# Reading a nanobody interface on a Nudix hydrolase, one variant at a time

Target, a Nudix hydrolase domain-containing protein from Candidatus Peregrinibacteria: MKELYSGHGWHVTLEEAPLPNGKTKTIARVRRCDTAHVIAITERGNVLLLREYRPFFGGYIWMLPTGRVNKEPDPKTAALRELQEETGYRAEEITFLCSGNHSEGFPTMNHIFVAGKLTHDPLPQDETELIEVHECSVAEAIDKVCSESHVHMPSAYGLLRYARENGL

Starting binder, a nanobody of 114 residues: DVQLQESGGGLVQAGGSLRLSCAASGSSGTPYIMGWWRQAPGKEREFVARINLLGSADLADSVKGRFTISIDSAENTLALQMNRLKPEDTAVYYCFAFRSTSYWGQGTQVTVSS

Structure prediction before any mutation:
Amino acid sequence: MKELYSGHGWHVTLEEAPLPNGKTKTIARVRRCDTAHVIAITERGNVLLLREYRPFFGGYIWMLPTGRVNKEPDPKTAALRELQEETGYRAEEITFLCSGNHSEGFPTMNHIFVAGKLTHDPLPQDETELIEVHECSVAEAIDKVCSESHVHMPSAYGLLRYARENGL
Amino acid sequence: DVQLQESGGGLVQAGGSLRLSCAASGSSGTPYIMGWWRQAPGKEREFVARINLLGSADLADSVKGRFTISIDSAENTLALQMNRLKPEDTAVYYCFAFRSTSYWGQGTQVTVSS
Repeated sequence: MKELYSGHGWHVTLEEAPLPNGKTKTIARVRRCDTAHVIAITERGNVLLLREYRPFFGGYIWMLPTGRVNKEPDPKTAALRELQEETGYRAEEITFLCSGNHSEGFPTMNHIFVAGKLTHDPLPQDETELIEVHECSVAEAIDKVCSESHVHMPSAYGLLRYARENGL
Repeated sequence: DVQLQESGGGLVQAGGSLRLSCAASGSSGTPYIMGWWRQAPGKEREFVARINLLGSADLADSVKGRFTISIDSAENTLALQMNRLKPEDTAVYYCFAFRSTSYWGQGTQVTVSS
């Protein structure tokens, strides 16, 4: 593996991939740490959804509470911390929903969790994070996330998967 | 459940190399993340390296360029190649895996003498 760039949490590498015919193919990868995403369900059966400013898109988008899996030993711990930091809610229940990615060149995995039994217990907020917390139905959350010009795909997939598995 | 067993630890001179292995057995699911954490005497357990199922690896700044993490999916084993070892690398090294919950090995001792 040859590193072409490393900076700002991004790593671009080249590697030789073996093929079934005994030859190799050079492939490039753009690598970042894994992410954790949370479907936080309120007592009313609604979800906490963020309206967050994203400099990469030059605007606000709808998305689930999301964080990097960088300091914690597992994505579940990262999910709980990010939920509390971004929404002000601590969850007493959390279960794993699924993991995946959406591109061969980006071997970052997205780990998606469902959280419940929420208690308002806010943490100090980072002033550079511009976040509004909204409570809406799962159906409304799906509509909001999926109708964006810049769809946050882990949020969209997680909500759709949750709705399907729960008959919603 | 997943059972994790580390091997390959030992005593080595500064500047030397070791290769740690971690065999995963038990449950049928392939872990989404595997990695190595270490604990030196009197210190908290600290991150060393992790790799996800897709081959994306992260290493702690203190070991970048010296350590390499890999998975042999055919043998379901995690490896940590440790080169140019320093006395400060002395620690118990723990294998870690995540599938839907976290699993830890019992640890293997690495001692680097000056």

Every structure and every binding outcome here is computed, not measured in a lab. Numbering is sequential along each chain, so nanobody positions may differ from standard antibody schemes.

The target site combines a loop running from Val69 to Asp74, the start of a helix at Pro75 and Lys76, and strand residues including Arg31, Phe96, His111 and Phe113. Asp34, Pro107 and Met109 lie on nearby loops. It is a mixed surface, with charged groups beside greasy and aromatic ones. The nanobody covers it with its three variable loops (CDR1, CDR2 and CDR3) and a few framework residues.

Each variant is built on the baseline, meaning the best design so far, and replaces it only if its predicted binding is better.

## A57S and F98L

Q: In CDR2, Ala57 makes a backbone hydrogen bond to the target's Arg31. In CDR3, Phe98 rests on target residues Pro75, Phe96 and Phe113. What happens with serine at 57 and leucine at 98?

A: Predicted binding is weaker, and the starting design remains the baseline. The model gives no clear placement for either new residue. Leucine is smaller than phenylalanine and has no ring, which may cost contact with the aromatic patch, but the two substitutions can't be separated.

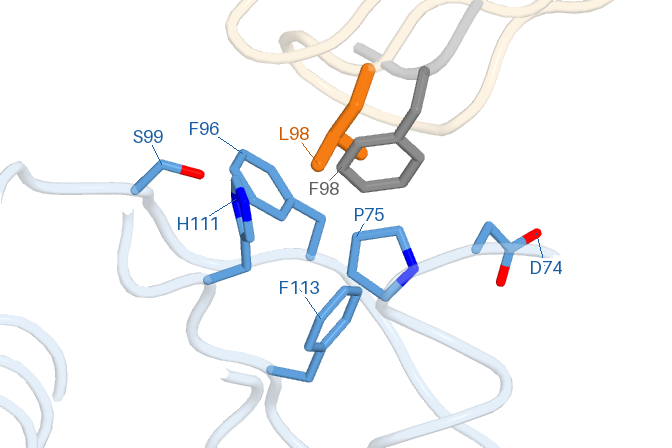
F98L, with the old side chain in gray, the new one in orange and target residues including Pro75, Phe96 and Phe113 in blue. Here and below, any dashes link polar atoms that lie close in one sampled model; the text follows the consensus of the predictions, so the two can differ.

## Y32F, R50G, S100V and S102P

Q: Tyr32 (CDR1) touches target residues Phe96, Ser99, Met109 and His111. The Arg50 side chain (CDR2) hydrogen-bonds to the backbone of Val69 and Asn70. In CDR3, Ser100 sits on Phe96 and Ser102 hydrogen-bonds to Asp74. How does the design fare with all four changed?

A: This variant is predicted to be harmful, so the baseline stands. No reliable contacts can be read for the new residues, and with four substitutions at once, nothing here shows which one matters.

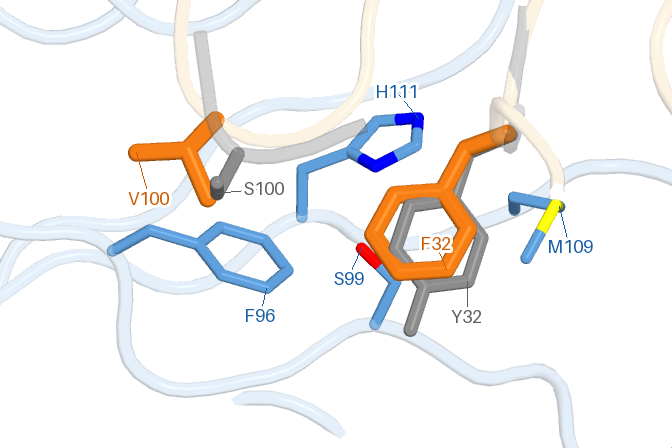
Y32F and S100V, laid onto the earlier design's pose, near target residues Phe96, Ser99, Met109 and His111.

## I33R, S56N, S100A and T101D

Q: Ile33 (CDR1) lies against the target's Pro75 and His111, Ser56 (CDR2) against Pro107, and Ser100 (CDR3) against Phe96. Thr101 only grazes Lys76. What do arginine, asparagine, alanine and aspartate do in their places?

A: Predicted affinity rises by a large margin, and this variant becomes the baseline. Arg33 forms a salt bridge with the target's Asp34, and its side chain hydrogen-bonds to the backbone of Asn70, Glu72 and Pro73. Asn56 hydrogen-bonds to Arg31 and to the backbone of Arg32 and Pro107. Ala100 keeps the Phe96 contact, while Asp101 still only grazes Lys76. Pairing a positive side chain with Asp34 probably helps, though the gain belongs to the set.

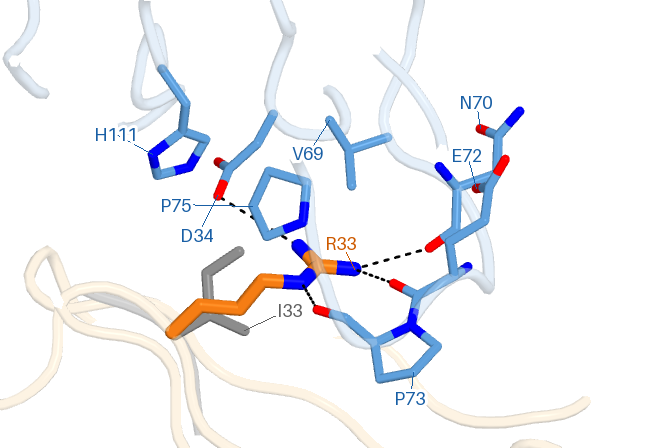
I33R, beside target residues Asp34, Asn70, Glu72 and Pro73.

## R33I and N56S

Q: Two of those positions now go back, leaving Ala100 and Asp101 in place. Arg33 gives up its salt bridge and backbone hydrogen bonds, and Asn56 its links to Arg31, Arg32 and Pro107. Does the design need them?

A: The reverted variant is expected to be a weaker binder, and the baseline is kept. Ile33 returns to Pro75 and His111, and Ser56 touches only Pro107. The likely reason is the loss of polar and charged partners, which suggests that Arg33 and Asn56 together carry at least part of the earlier gain.

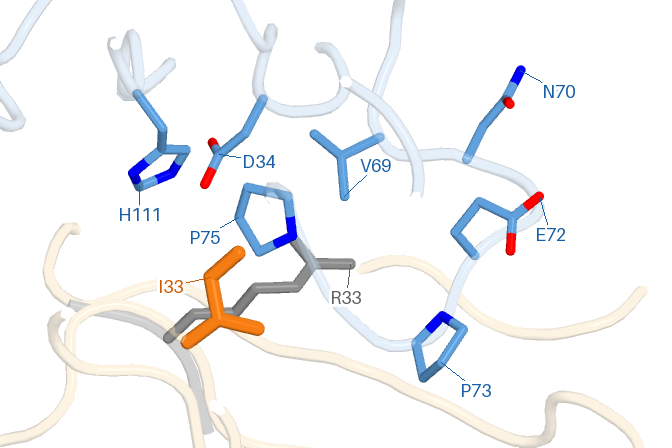
R33I, with target residues Asp34, Glu72, Pro75 and His111.

## Y32L, R33H, F96Y and A100K

Q: Tyr32 covers target residues Phe96, Ser99 and Met109, and Arg33 pairs with Asp34. The binder's own Phe96 (CDR3) rests on Pro73 and Asp74, and Ala100 on the target's Phe96. What if they become leucine, histidine, tyrosine and lysine?

A: Predicted binding is much weaker, and the baseline is unchanged. The new residues have no dependable placement. Histidine is shorter than arginine and often uncharged, so it may be a poor partner for Asp34, but any of the four could contribute.

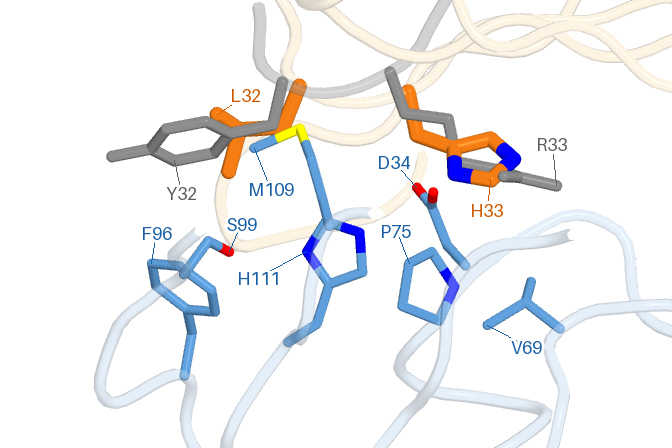
Y32L and R33H, near target residues Asp34, Phe96, Met109 and His111.

## N52H and A57W

Q: Asn52 (CDR2) hydrogen-bonds to the target's Asp34 and to the backbone of Pro107, and also touches Met109. Ala57 offers its backbone to Arg31. Is there room for histidine and tryptophan?

A: The pair is predicted to be strongly harmful, so the baseline stays. His52 keeps only the Asp34 hydrogen bond. Trp57 keeps the backbone bond and adds contact with Met1 and Arg31, but neighbors suffer: Leu53 leaves Met109, and Asn56 loses its hydrogen bond to the backbone of Pro107. The added bulk probably disturbs a close fit.

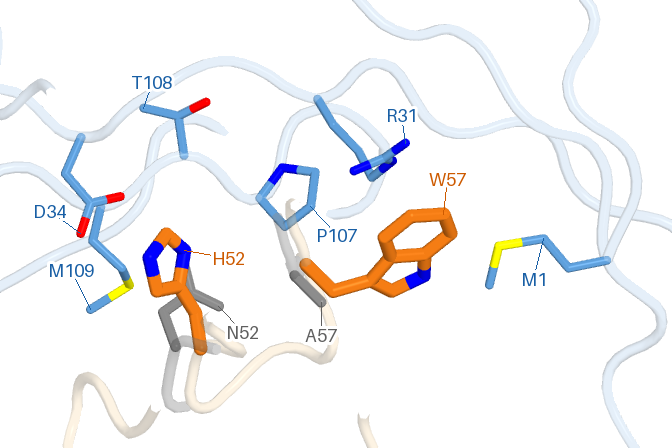
N52H and A57W, around target residues Met1, Arg31, Asp34 and Met109.

## R50E and N52Q

Q: Arg50 now sits against the target's Cys33, while Asn52 still bonds to Asp34 and the backbone of Pro107. What follows from glutamate at 50 and glutamine at 52?

A: Predicted affinity falls sharply, and the baseline holds. Neither new side chain is placed with confidence. Glutamine keeps asparagine's amide but is longer, which may spoil the fit. The charge reversal at 50 could matter as well, and this variant cannot tell them apart.

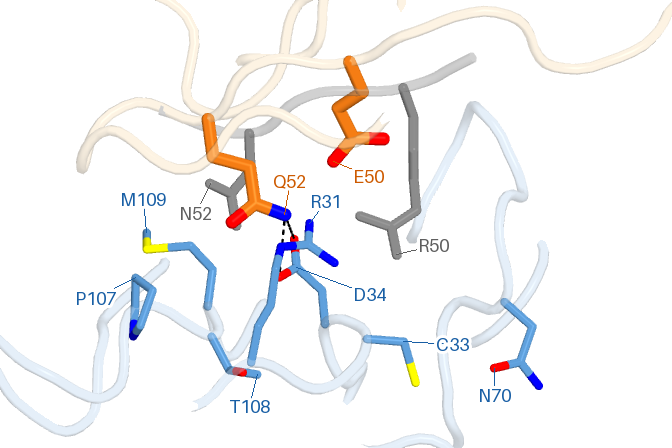
R50E and N52Q, near target residues Cys33, Asp34, Pro107 and Met109.

## R50L and G55N

Q: The same Arg50, resting on Cys33, becomes leucine. Gly55, which has no lasting contact with the target, becomes asparagine. Does either position have something to offer?

A: This variant is predicted to be helpful and becomes the baseline. Leu50 only brushes Glu72, and Asn55 makes no lasting contact. Elsewhere, the binder's Asp58 gains a salt bridge with the target's Lys71, and Arg33 reaches His111. That new charge pairing may help, but the direct contacts of the two new residues don't explain the gain.

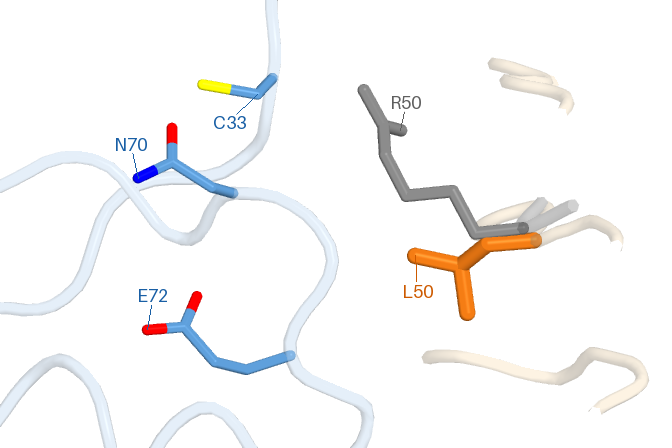
R50L, beside target residues Cys33, Asn70 and Glu72.

## S28T and L53I

Q: Ser28 (CDR1) has no stable target contact, and Leu53 (CDR2) rests on Met109. Do threonine and isoleucine, both close relatives, change anything?

A: Predicted binding is essentially unchanged, and the baseline is not replaced. Thr28 still lacks a stable contact and Ile53 still meets Met109. Leucine and isoleucine are similar in size and greasiness, which fits the result.

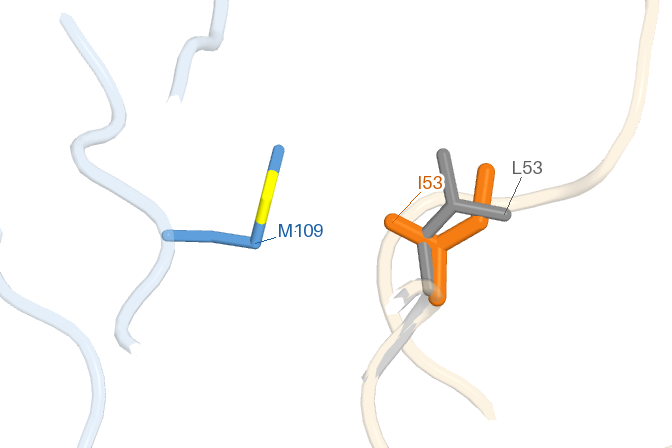
L53I, against the target's Met109.

## L50G, L54S, A57Y and F98L

Q: Leu50 brushes Glu72. Leu54 touches Asn101, Pro107 and Met109, with a backbone hydrogen bond to Arg29. Ala57 bonds to Arg31 through its backbone, and Phe98 covers Asp74, Pro75, Phe96 and Phe113. What do glycine, serine, tyrosine and leucine bring?

A: The variant is predicted to be a weaker binder, leaving the baseline in place. Ser54 gains a hydrogen bond to Asn101 but loses Met109, Tyr57 adds contact with Arg31, and Leu98 trades Asp74 and Phe113 for His111. Trimming greasy side chains at three positions is a plausible cause, with no way to rank them.

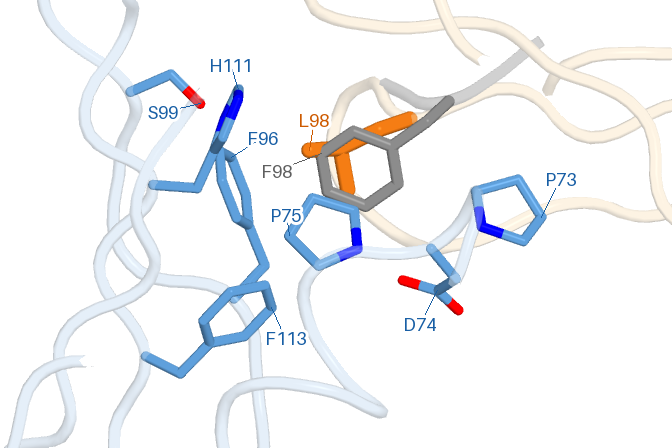
F98L in the newer baseline, near target residues Asp74, Pro75, Phe96 and Phe113.

## R33N, L53M, F96I and F98I

Q: Arg33 holds Asp34, Leu53 meets Met109, and the binder's Phe96 and Phe98 cover the Pro73 to Pro75 stretch, with Phe98 also reaching the target's Phe96 and Phe113. Can asparagine, methionine and two isoleucines stand in?

A: Predicted binding is much reduced, and the baseline stays. The new residues have no trustworthy placement. Asparagine has no charge to pair with Asp34, a likely weakness, although the loss of two aromatic rings may count too.

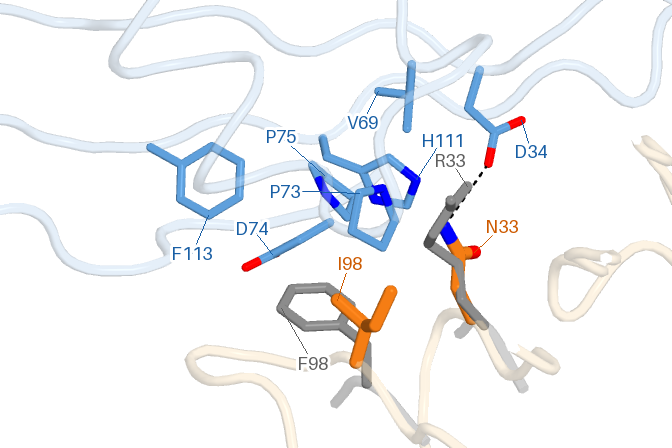
R33N and F98I, with target residues Asp34, Pro73, Pro75 and Phe113.

## Y32W and F96L

Q: Tyr32 lies on the target's Phe96, Ser99 and Met109, and the binder's Phe96 on Pro73 and Asp74. What if the first becomes a larger aromatic and the second a smaller, non-aromatic residue?

A: The pair is predicted to be harmful, and the baseline is kept. Trp32 touches the same three residues as tyrosine did, while Leu96 reaches only Pro73. Leucine's smaller surface may be the weak point, but tryptophan is not cleared.

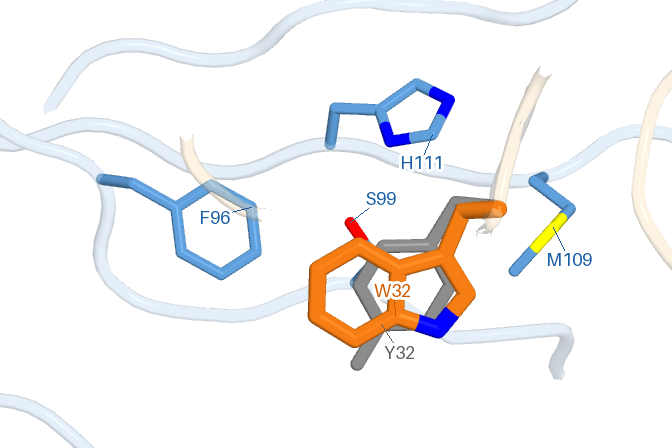
Y32W, over target residues Phe96, Ser99 and Met109.

## L53I and S102V

Q: Leu53 rests on Met109, and Ser102 (CDR3) hydrogen-bonds to Asp74. L53I returns, now with valine at 102. Is the hydrogen bond worth more than a greasy side chain?

A: Predicted binding is improved, and this variant becomes the baseline. Ile53 keeps Met109. Val102 loses the hydrogen bond but touches both Pro73 and Asp74. Since L53I made little difference alongside S28T, S102V is the likelier source, perhaps because valine suits the proline better.

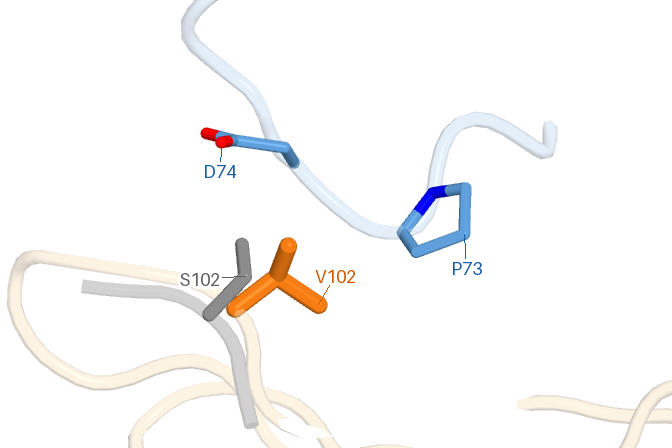
S102V, beside target residues Pro73 and Asp74.

## R33I, L50R, N55G and D58E

Q: Arg33 pairs with Asp34 and its side chain bonds to the backbone of Glu72. Leu50 sits on Lys71, Asn55 makes a backbone hydrogen bond to Arg31, and Asp58 has no lasting contact. What if they become isoleucine, arginine, glycine and glutamate?

A: Predicted affinity drops steeply, and the baseline remains. Arg50 does hydrogen-bond to the backbone of Val69, Asn70 and Glu72, Gly55 keeps its backbone bond, and Glu58 grazes Cys33 and Val69. Ile33, however, has only Pro75 and His111. The lost salt bridge to Asp34 probably outweighs the new hydrogen bonds.

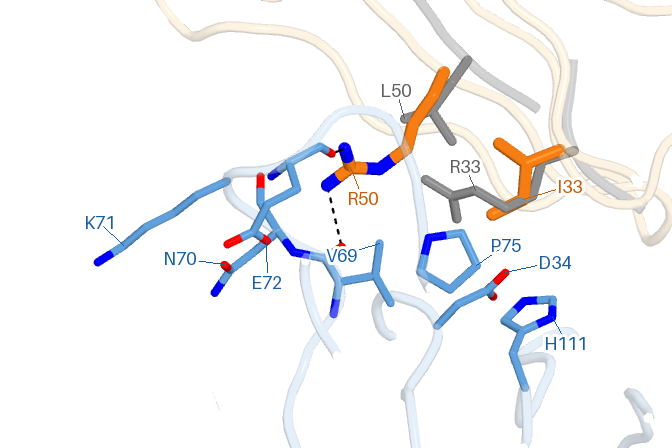
R33I and L50R, among target residues Asp34, Val69, Asn70 and Glu72.

## R33K and N52Y

Q: Arg33 and Asn52 both engage Asp34, and Asn52 also reaches Pro107 and Met109. Lysine keeps the positive charge at 33, while tyrosine enlarges 52. Is that enough?

A: This variant is expected to be a much weaker binder, so the baseline is retained. Neither residue settles into a clear position. Lysine can form fewer hydrogen bonds than arginine, so charge alone may not suffice, but the bulk of Tyr52 could equally be to blame.

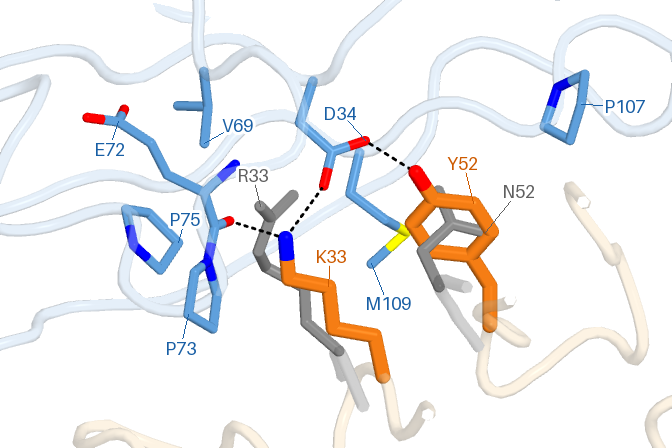
R33K and N52Y, near target residues Asp34, Glu72, Pro107 and Met109.

## Y32G, R33Y, N56Y and V102I

Q: Tyr32 covers Phe96, Ser99, Met109 and His111, Arg33 holds Asp34, Asn56 bonds to Arg31 and to the backbone of Arg32 and Pro107, and Val102 touches Pro73 and Asp74. What do glycine, two tyrosines and isoleucine do?

A: Predicted binding is far weaker, and the baseline is not replaced. No new contacts can be read with confidence. Glycine has no side chain to cover the aromatic patch and tyrosine no positive charge for Asp34, so either loss could contribute.

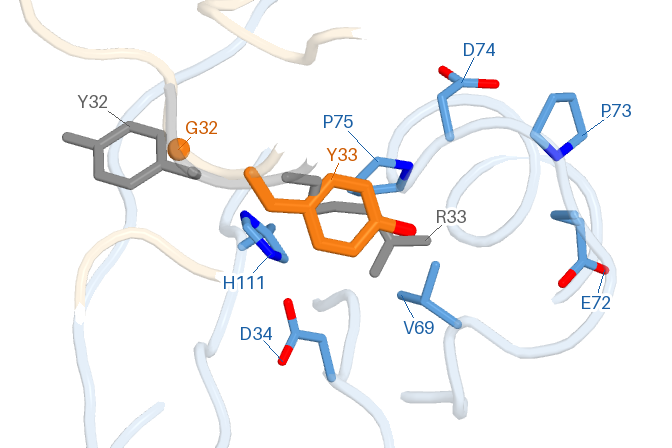
Y32G and R33Y, near target residues Asp34, Glu72, Pro75 and His111.

## The best design

The best design is the L53I and S102V variant. It differs from the start by I33R, R50L, L53I, G55N, S56N, S100A, T101D and S102V, and its predicted binding is much stronger. The modelled interface deserves moderate confidence.

Best design: DVQLQESGGGLVQAGGSLRLSCAASGSSGTPYRMGWWRQAPGKEREFVALINILNNADLADSVKGRFTISIDSAENTLALQMNRLKPEDTAVYYCFAFRADVYWGQGTQVTVSS

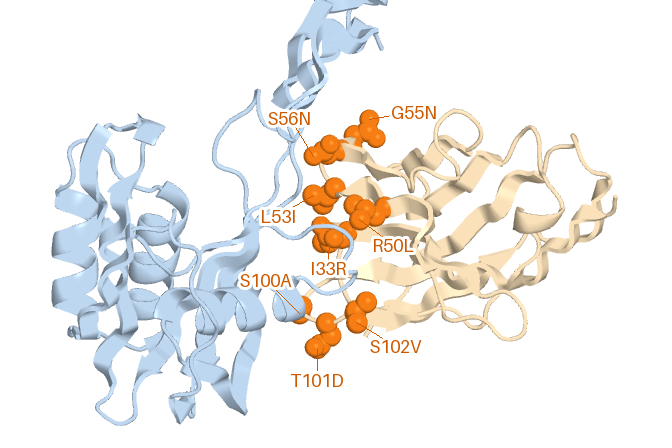
The whole complex, with the target in pale blue, the binder in pale orange and the changed side chains as orange spheres.

## What this target wants from a binder

The predictions favor arginine at 33, where it can pair with Asp34 and hydrogen-bond to the nearby loop backbone. Isoleucine, histidine, asparagine, lysine and tyrosine all appear in weaker variants, though always with other substitutions. Asn52 and Asn56 look like compact polar anchors for Asp34, Arg31 and the backbone around Pro107, and larger residues at either position coincide with large predicted losses.

An aromatic residue is favored at 32, 96 and 98, facing the target's Phe96, Met109 and the Pro73 to Pro75 stretch. No replacement tried there comes out ahead, but none was tested alone. Leu54 also seems best left greasy.

Position 50 accepts leucine, while glycine, glutamate and a return to arginine all sit in weaker variants. At 53, leucine and isoleucine look interchangeable. Small residues suit 57 and 100, and valine suits 102, beside Pro73. Asp101 ends up in a modelled salt bridge with Lys76, but its own contribution is never isolated.

What to avoid, then, is leaving Asp34 without its arginine, crowding the asparagines, or trimming the aromatic residues. An extra hydrogen bond elsewhere is not predicted to make up for those losses.